The target is an RNA polymerase sigma-70 factor from Bacteroidota, or possibly one domain of it. Sigma factors direct bacterial RNA polymerase to promoters.

Target sequence: MSPLEKQLWEKIQEGDLHAFRILFDTYYPLLLSYAYGILLVKEDAEEVAMDLFSDLWNHRTTIQIDFSLKSYLVKSIHNRCLNLLRQQKTRGSKVNLDLYDLVQTELTDKGNSIVENLEGKEMEKEILHAVDSLPSQCREVFYLSRFKQMKIKEIAAYLKISESTVKTQLARALEKLSARIKRHE

The starting design is a helical minibinder of 91 residues: SKEEIIQKKIEDLLDRAWATLDEVDKKGRKKEFKQLLQIPALLYRMSDAKTKKDKKKYAKQIYKIANKMDPNKVDITFFLDLKELAIELIQ

Predicted structure:
């Protein structure tokens, strides 16, 4: 998990709704599009996506996300789509039987592509807007972590600063991004 | 311009939607929290919409959701302002 994803998820687990807003704004449109591509019914895709985010918030203290926040979200929305199709299959819908089988076959290719594109497009755009307001070193550390996907050790070596300083600057960047959104109030 | 005024209203309502979500969460109202999550999603879509027809479509959905919310369980002023913007864009 990238340092930014890890700190974002940790803040969400602590009950920081502004961190949750960042997650929602970043991933909701793409997960909705993914679900719509599977379910082909807009209302069903919206319900599945809202269920995912509501459950994520309500169970934030017990959910374990070890490797990738983006991968967890894509797997979660996919499984929720399959469960809905399975429920509709039990009700005798032949169309949903065919969709269930098709989705199980095609997930590997489409799911991986969506995961790669989600993090690269939507998060980059929102983060760049807020990053311009960060102090210079804080901004540079955040950029190397988020957009160059450098790990803390690599950033520390590149900037010739301690790993502890890198961690502090990343935490500061997330804190300032959250505070900036709230301060607009 | 007119478009800038509407955009500022959308941004204001977006911030207020998240503030309302915070209040609903603190009161343990999980059903209302889930219903409210639709509002930020629709406001983002409305803000990004390229045509007035699409903005009107999202405004109709916002209006429908706002009408279903119990005024005794949520901030009535927020939902009245949300409905007012939706009506402006529907017309």
């Amino acid at each position: 998990m990238s340092p930014l994803e890890k700190q974002l998820w940790e803040k969400i687990q602590e009950g920081d709704l502004h961190a949750f807003r960042i997650l929602f704004d970043t991933y909701y449109p793409l997960l909705l599009s993914y679900a719509y591509g599977i379910l082909l019914v807009k209302e069903d895709a919206e319900e599945v996506a809202m269920d995912l985010f509501s459950d994520l918030w309500n169970h934030r203290t017990t959910i374990q996300i070890d490797f990738s926040l983006k991968s967890y979200l894509v797997k979660s929305i996919h499984n929720r789509c399959l469960n809905l199709l399975r429920q509709q299959k039990t009700r005798g819908s032949k169309v949903n039987l065919d969709l269930y089988d098709l989705v199980q076959t095609e997930l590997t290719d489409k799911g991986n592509s969506i995961v790669e594109n989600l993090e690269g497009k939507e998060m980059e755009k929102e983060i760049l807007h807020a990053v311009d307001s960060l102090p210079s070193q804080c901004r540079e550390v955040f950029y190397l972590s988020r957009f160059k996907q450098m790990k803390i050790k690599e950033i520390a070596a590149y900037l010739k600063i301690s790993e502890s300083t890198v961690k502090t600057q990343l935490a500061r960047a997330l804190e300032k991004l959250s505070a900036r959104i709230k301060r607009h109030e | 311009s007119k478009e800038e005024i509407i955009q500022k209203k959308i941004e204001d309502l977006l911030d207020r939607a998240w503030a309302t979500l915070d209040e609903v969460d603190k009161k343990g109202r999980k059903k209302e929290f889930k219903q409210l999550l639709q509002i930020p999603a629709l406001l983002y879509r409305m803000s990004d919409a390229k045509t007035k027809k699409d903005k009107k479509k999202y405004a109709k959905q916002i209006y429908k959701i706002a009408n279903k919310m119990d005024p005794n369980k949520v901030d009535i002023t927020f939902f009245l302002d949300l409905k007012e913007l939706a009506i402006e864009l529907i017309q």

The site is helical. It combines the target's nonpolar and aromatic L17, F20, F24, Y28, M50, F53 and W57 with its basic R21 and acidic D25, E46, E47 and D51. The binder meets it mainly with helices 1 and 2. All structures here are computed, and each outcome is a prediction about binding rather than a measurement. Every mutant is compared with its parent, the best design up to that point.

The first mutant changes D to E at position 22 and Q to K at position 38, and predicted binding is stronger. On helix 1, E22 rests against the target's L17, as the aspartate does. On helix 2, K38 keeps the glutamine's contact with the target's M50 and adds a salt bridge to E47. Lysine plausibly suits this spot because it has a hydrocarbon stem and a charged tip. Both changes are carried forward.

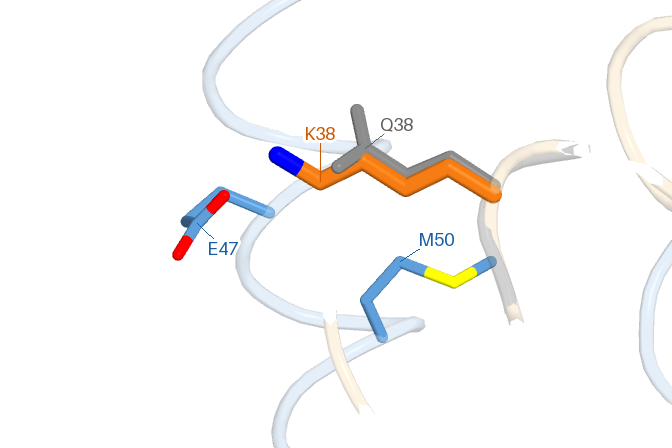
Q to K at position 38, with the old side chain gray, the new one orange and the target's E47 and M50 blue. These views use one predicted model apiece and draw its polar contacts as dashes; a bond that most other predictions lack is treated as absent in the text.

Changing L to R at position 37 and A to S at position 41 brings a large predicted loss. In the parent, these helix 2 residues cover the target's F24, Y28, M50 and F53. The mutant cannot be placed reliably, probably because burying a charge and a hydroxyl on that surface is costly. The parent stays.

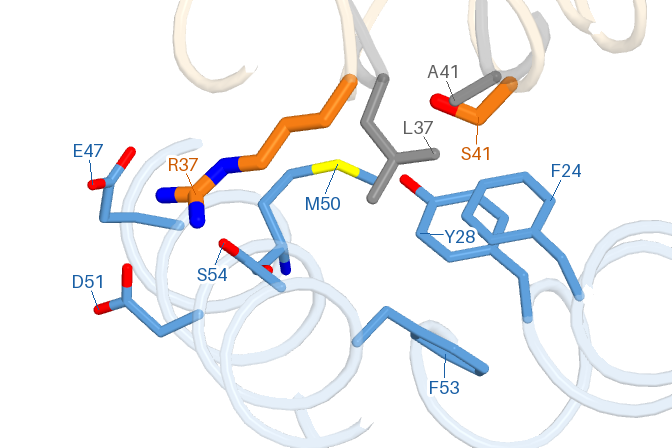
L to R at position 37 and A to S at position 41, overlaid on the parent's pose near the target's F24, Y28, M50 and F53.

With D to S at position 25 and L to F at position 85, the design ranks better. Serine keeps the hydrogen bond from helix 1 to the target's W57 without the aspartate's packing contact, and a small neutral partner may suit that ring. Position 85, on helix 4, makes no lasting target contact with either residue, though an indirect effect is possible. This mutant becomes the parent.

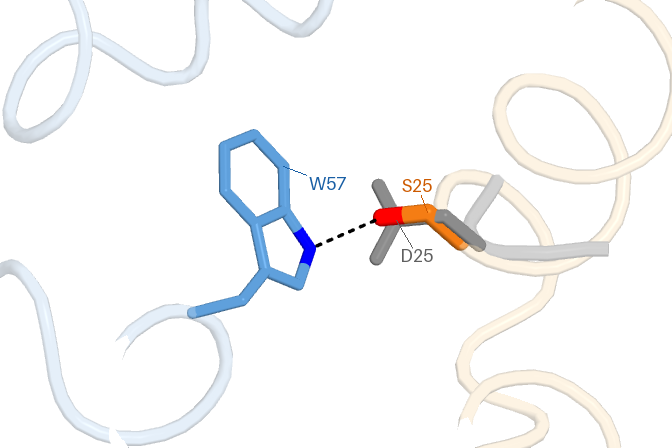
D to S at position 25, beside the target's W57.

A mutant with W to F at position 18, K to D at position 38 and D to N at position 48 is far less likely to bind, by the model. No dependable pose emerges, and it is dropped. The parent's W18 spans the target's L17, F20, R21 and F24, which a smaller ring may cover poorly, while D38 would face the target's E47 with a like charge. The parent's D48 only grazes the target.

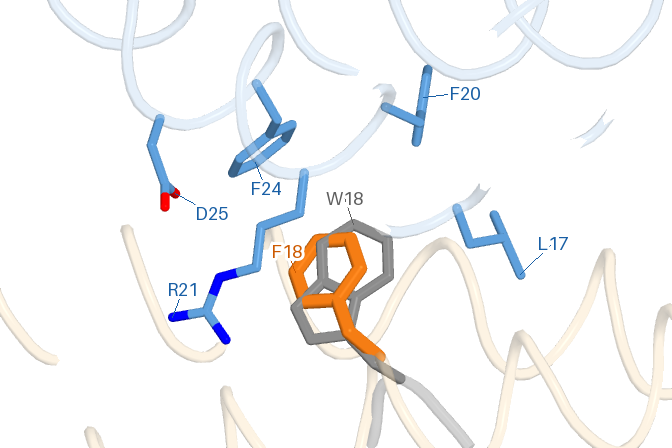
W to F at position 18, among the target's L17, F20, R21 and F24.

S to N at position 25 and R to H at position 45 are together predicted to impair binding. Asparagine keeps the hydrogen bond to the target's W57 and adds packing. Histidine trades the arginine's salt bridge with the target's E124 for a hydrogen bond and packing with Y28. Elsewhere, the binder's Y58 gains a hydrogen bond to the target's K42, but packing on the target's F24 and D51 is reduced. The losses may outweigh the gains, and neither change is kept.

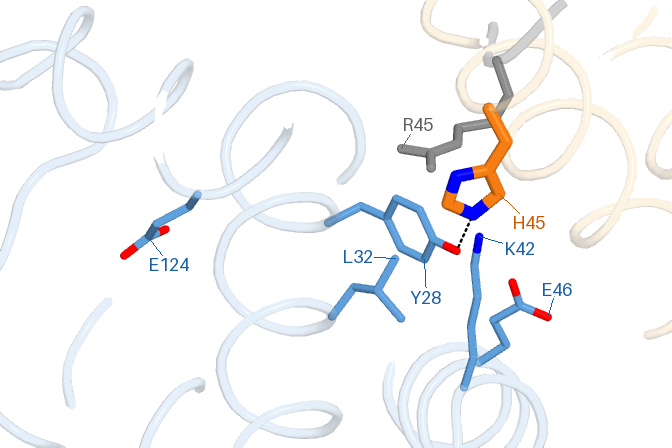
R to H at position 45, with the target's Y28, K42, E46 and E124.

The combination of E to V at position 22, K to R at position 34 and D to L at position 48 ranks worse. Valine still touches the target's L17, and leucine has no steady partner. On helix 2, arginine keeps the lysine's salt bridges to the target's E47 and D51 and adds a hydrogen bond to the E47 backbone. These contacts do not explain the loss. The parent is retained.

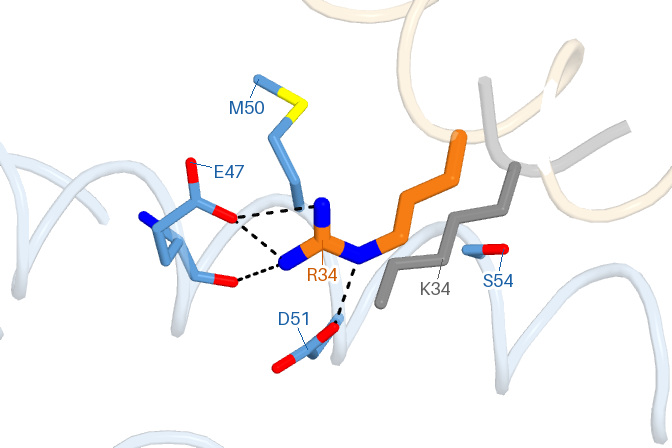
K to R at position 34, facing the target's E47, M50, D51 and S54.

After E to D at position 22, F to H at position 33 and K to N at position 38, predicted binding is much weaker. The mutant has no reliable pose and is set aside. The parent's F33 nestles among the target's L17, F20 and W57, where polar histidine is probably a poor substitute. Asparagine also cannot form the salt bridge to the target's E47.

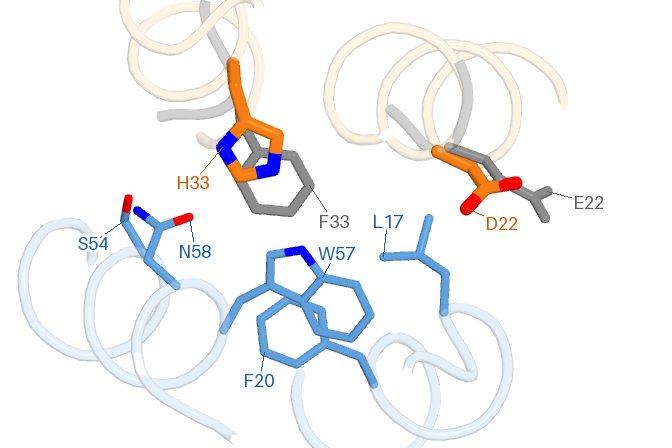
F to H at position 33 and E to D at position 22, overlaid on the parent's pose by the target's L17, F20 and W57.

E to I at position 22, K to P at position 34 and R to K at position 45 give a large predicted loss. With no trustworthy pose, the cause can only be inferred. Proline is the likeliest, since it removes the charge that pairs with the target's E47 and D51 and may distort helix 2. The parent stands.

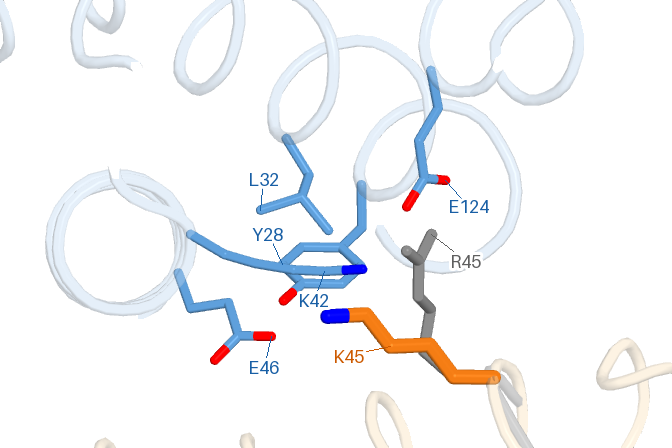
R to K at position 45, overlaid on the parent's pose near the target's K42, E46 and E124.

The mutant carrying E to F at position 22, K to Y at position 34 and Y to W at position 58 ranks far worse. F22 still meets the target's L17, and W58, on helix 3, merely brushes the target's E46. Tyrosine offers the target's D51 a hydrogen bond in place of the lysine's salt bridges. The binder shifts and its K38 loses the target's E47, suggesting that charge pairing helps hold helix 2 in place. The changes are discarded.

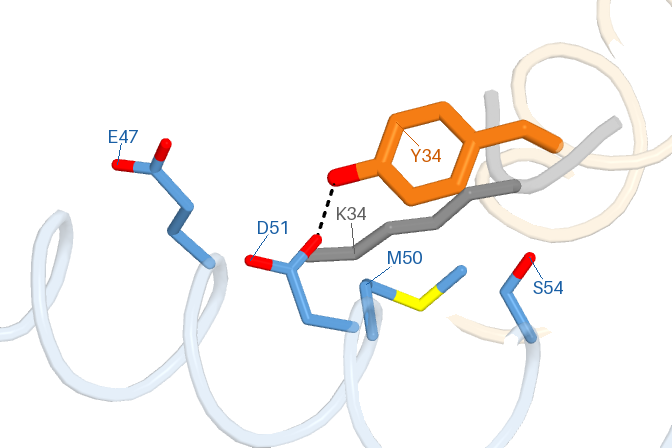
K to Y at position 34, with the target's E47, M50, D51 and S54.

L to S at position 21, F to M at position 33 and Q to H at position 61 are predicted to impair binding greatly. Positions 21 and 61 only skim the target before and after. Methionine keeps the target's L17 and W57 but loses F20, perhaps for want of a broad ring. The binder moves, its K34 losing the bridge to the target's E47 while its K38 gains one to D51. The parent is unchanged.

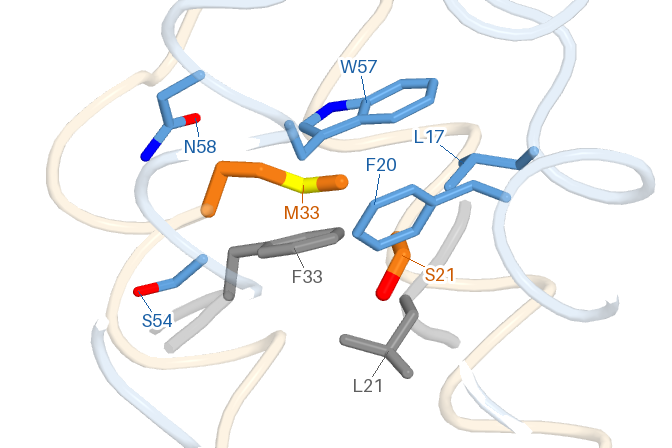
F to M at position 33 and L to S at position 21, near the target's L17, F20 and W57.

R to K at position 45, Y to E at position 63 and A to L at position 86 produce a predicted gain. The parent's R45 pairs with the target's E124 but lies near the target's positive K42. Lysine pairs with the target's E46 instead, which may relieve that repulsion. Positions 63 and 86, on helices 3 and 4, have no steady target contact, and their share is unknown. All three changes pass into the new parent.

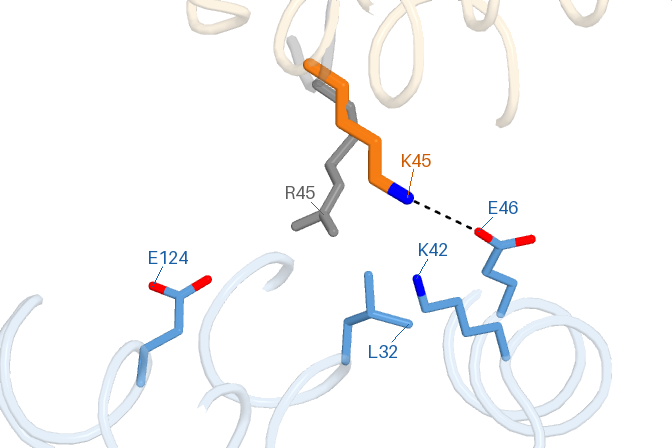
R to K at position 45, with the target's L32, K42, E46 and E124.

With D to K at position 15, L to V at position 21 and K to I at position 38, predicted binding is far weaker. The mutant has no credible pose and is not kept. Position 21 is marginal to the interface, but the other changes remove the partners of the target's R21 and E47, and K15 probably repels that arginine.

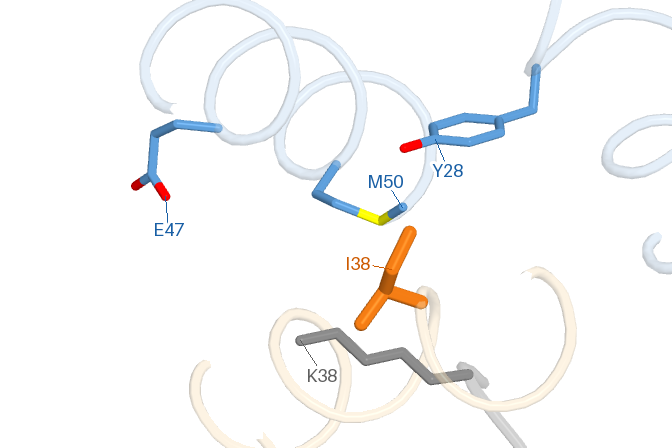
K to I at position 38, beside the target's Y28, E47 and M50.

Changing L to I at position 14, L to A at position 21 and P to I at position 40 is predicted to improve binding. Positions 14 and 21 still graze the target's R21 and L17, and I40 now lightly touches the target's F24. The binder's L37 gains the target's F20, while its A41 loses F24. Removing a proline may regularize helix 2, although that change is not tested alone. This mutant becomes the parent.

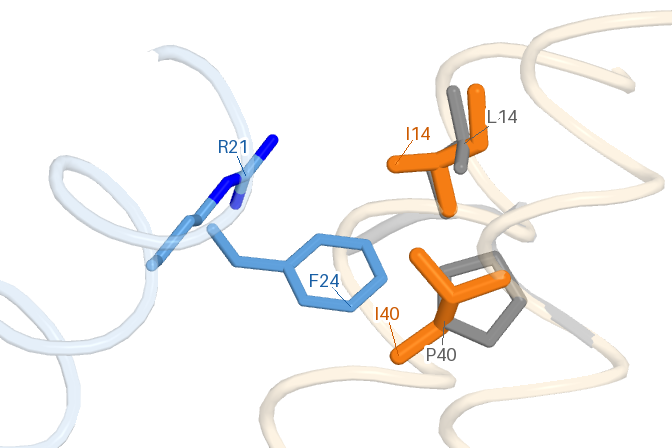
L to I at position 14 and P to I at position 40, with the old binder overlaid on the new pose by the target's R21 and F24.

S to L at position 25, D to N at position 48 and K to H at position 50 make the design far less likely to bind, by the model. Leucine lies against the target's L17 and W57 but gives up the serine's hydrogen bond to W57. The other two positions have no steady target contact, so the lost bond or added bulk is the probable cause. The parent remains.

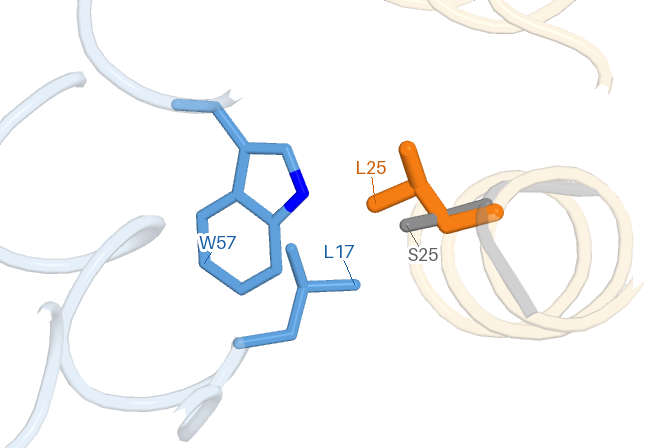
S to L at position 25, with the old binder overlaid on the new pose by the target's L17 and W57.

A mutant with E to Q at position 22, F to Y at position 33 and Y to L at position 44 ranks far worse. It cannot be positioned with confidence and is rejected. The parent's Y44 lies against the target's F24 and hydrogen-bonds to the target's D25, a bond leucine cannot make. The added hydroxyl at position 33 may also fit badly among the target's L17, F20 and W57.

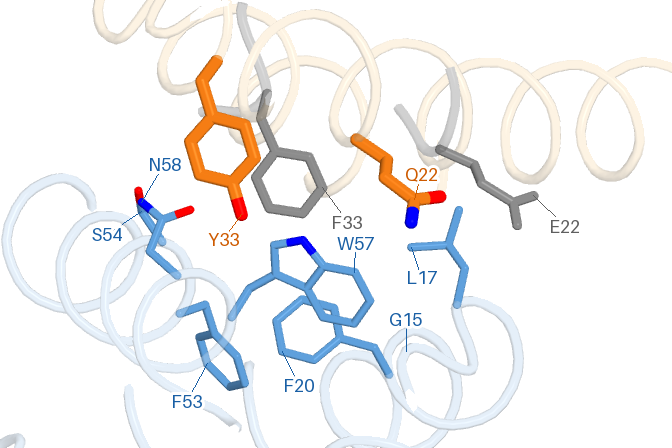
F to Y at position 33 and E to Q at position 22, near the target's L17, F20 and W57.

The best design overall is the parent that acquires I14, A21 and I40, on top of E22, S25, K38, K45, E63, F85 and L86. It ranks far better than the start, and its interface is predicted with confidence.

Final sequence: SKEEIIQKKIEDLIDRAWATAEEVSKKGRKKEFKQLLKIIALLYKMSDAKTKKDKKKYAKQIEKIANKMDPNKVDITFFLDLKEFLIELIQ

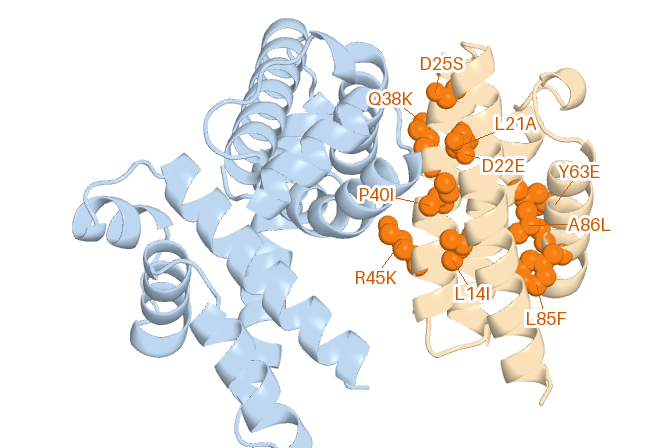
The final complex, with the target pale blue, the binder pale orange and side chains that differ from the start as orange spheres.

For this target, the predictions favor a nonpolar core flanked by matched charges, though every mutant combines changes and each position's role is inferred. The binder's W18, F33 and L37 cover the target's L17, F20, F24, F53 and W57, with a small A41 against the target's Y28. A small hydrogen-bonding residue at position 25 suits the target's W57, and tyrosine at position 44 suits its F24 and D25. Lysines at positions 34, 38 and 45 answer the target's acidic D51, E47 and E46, and aspartate at position 15 answers its R21. The predictions disfavor smaller or more polar residues in the core, bulk at position 25, proline in helix 2, and removing or reversing the paired charges.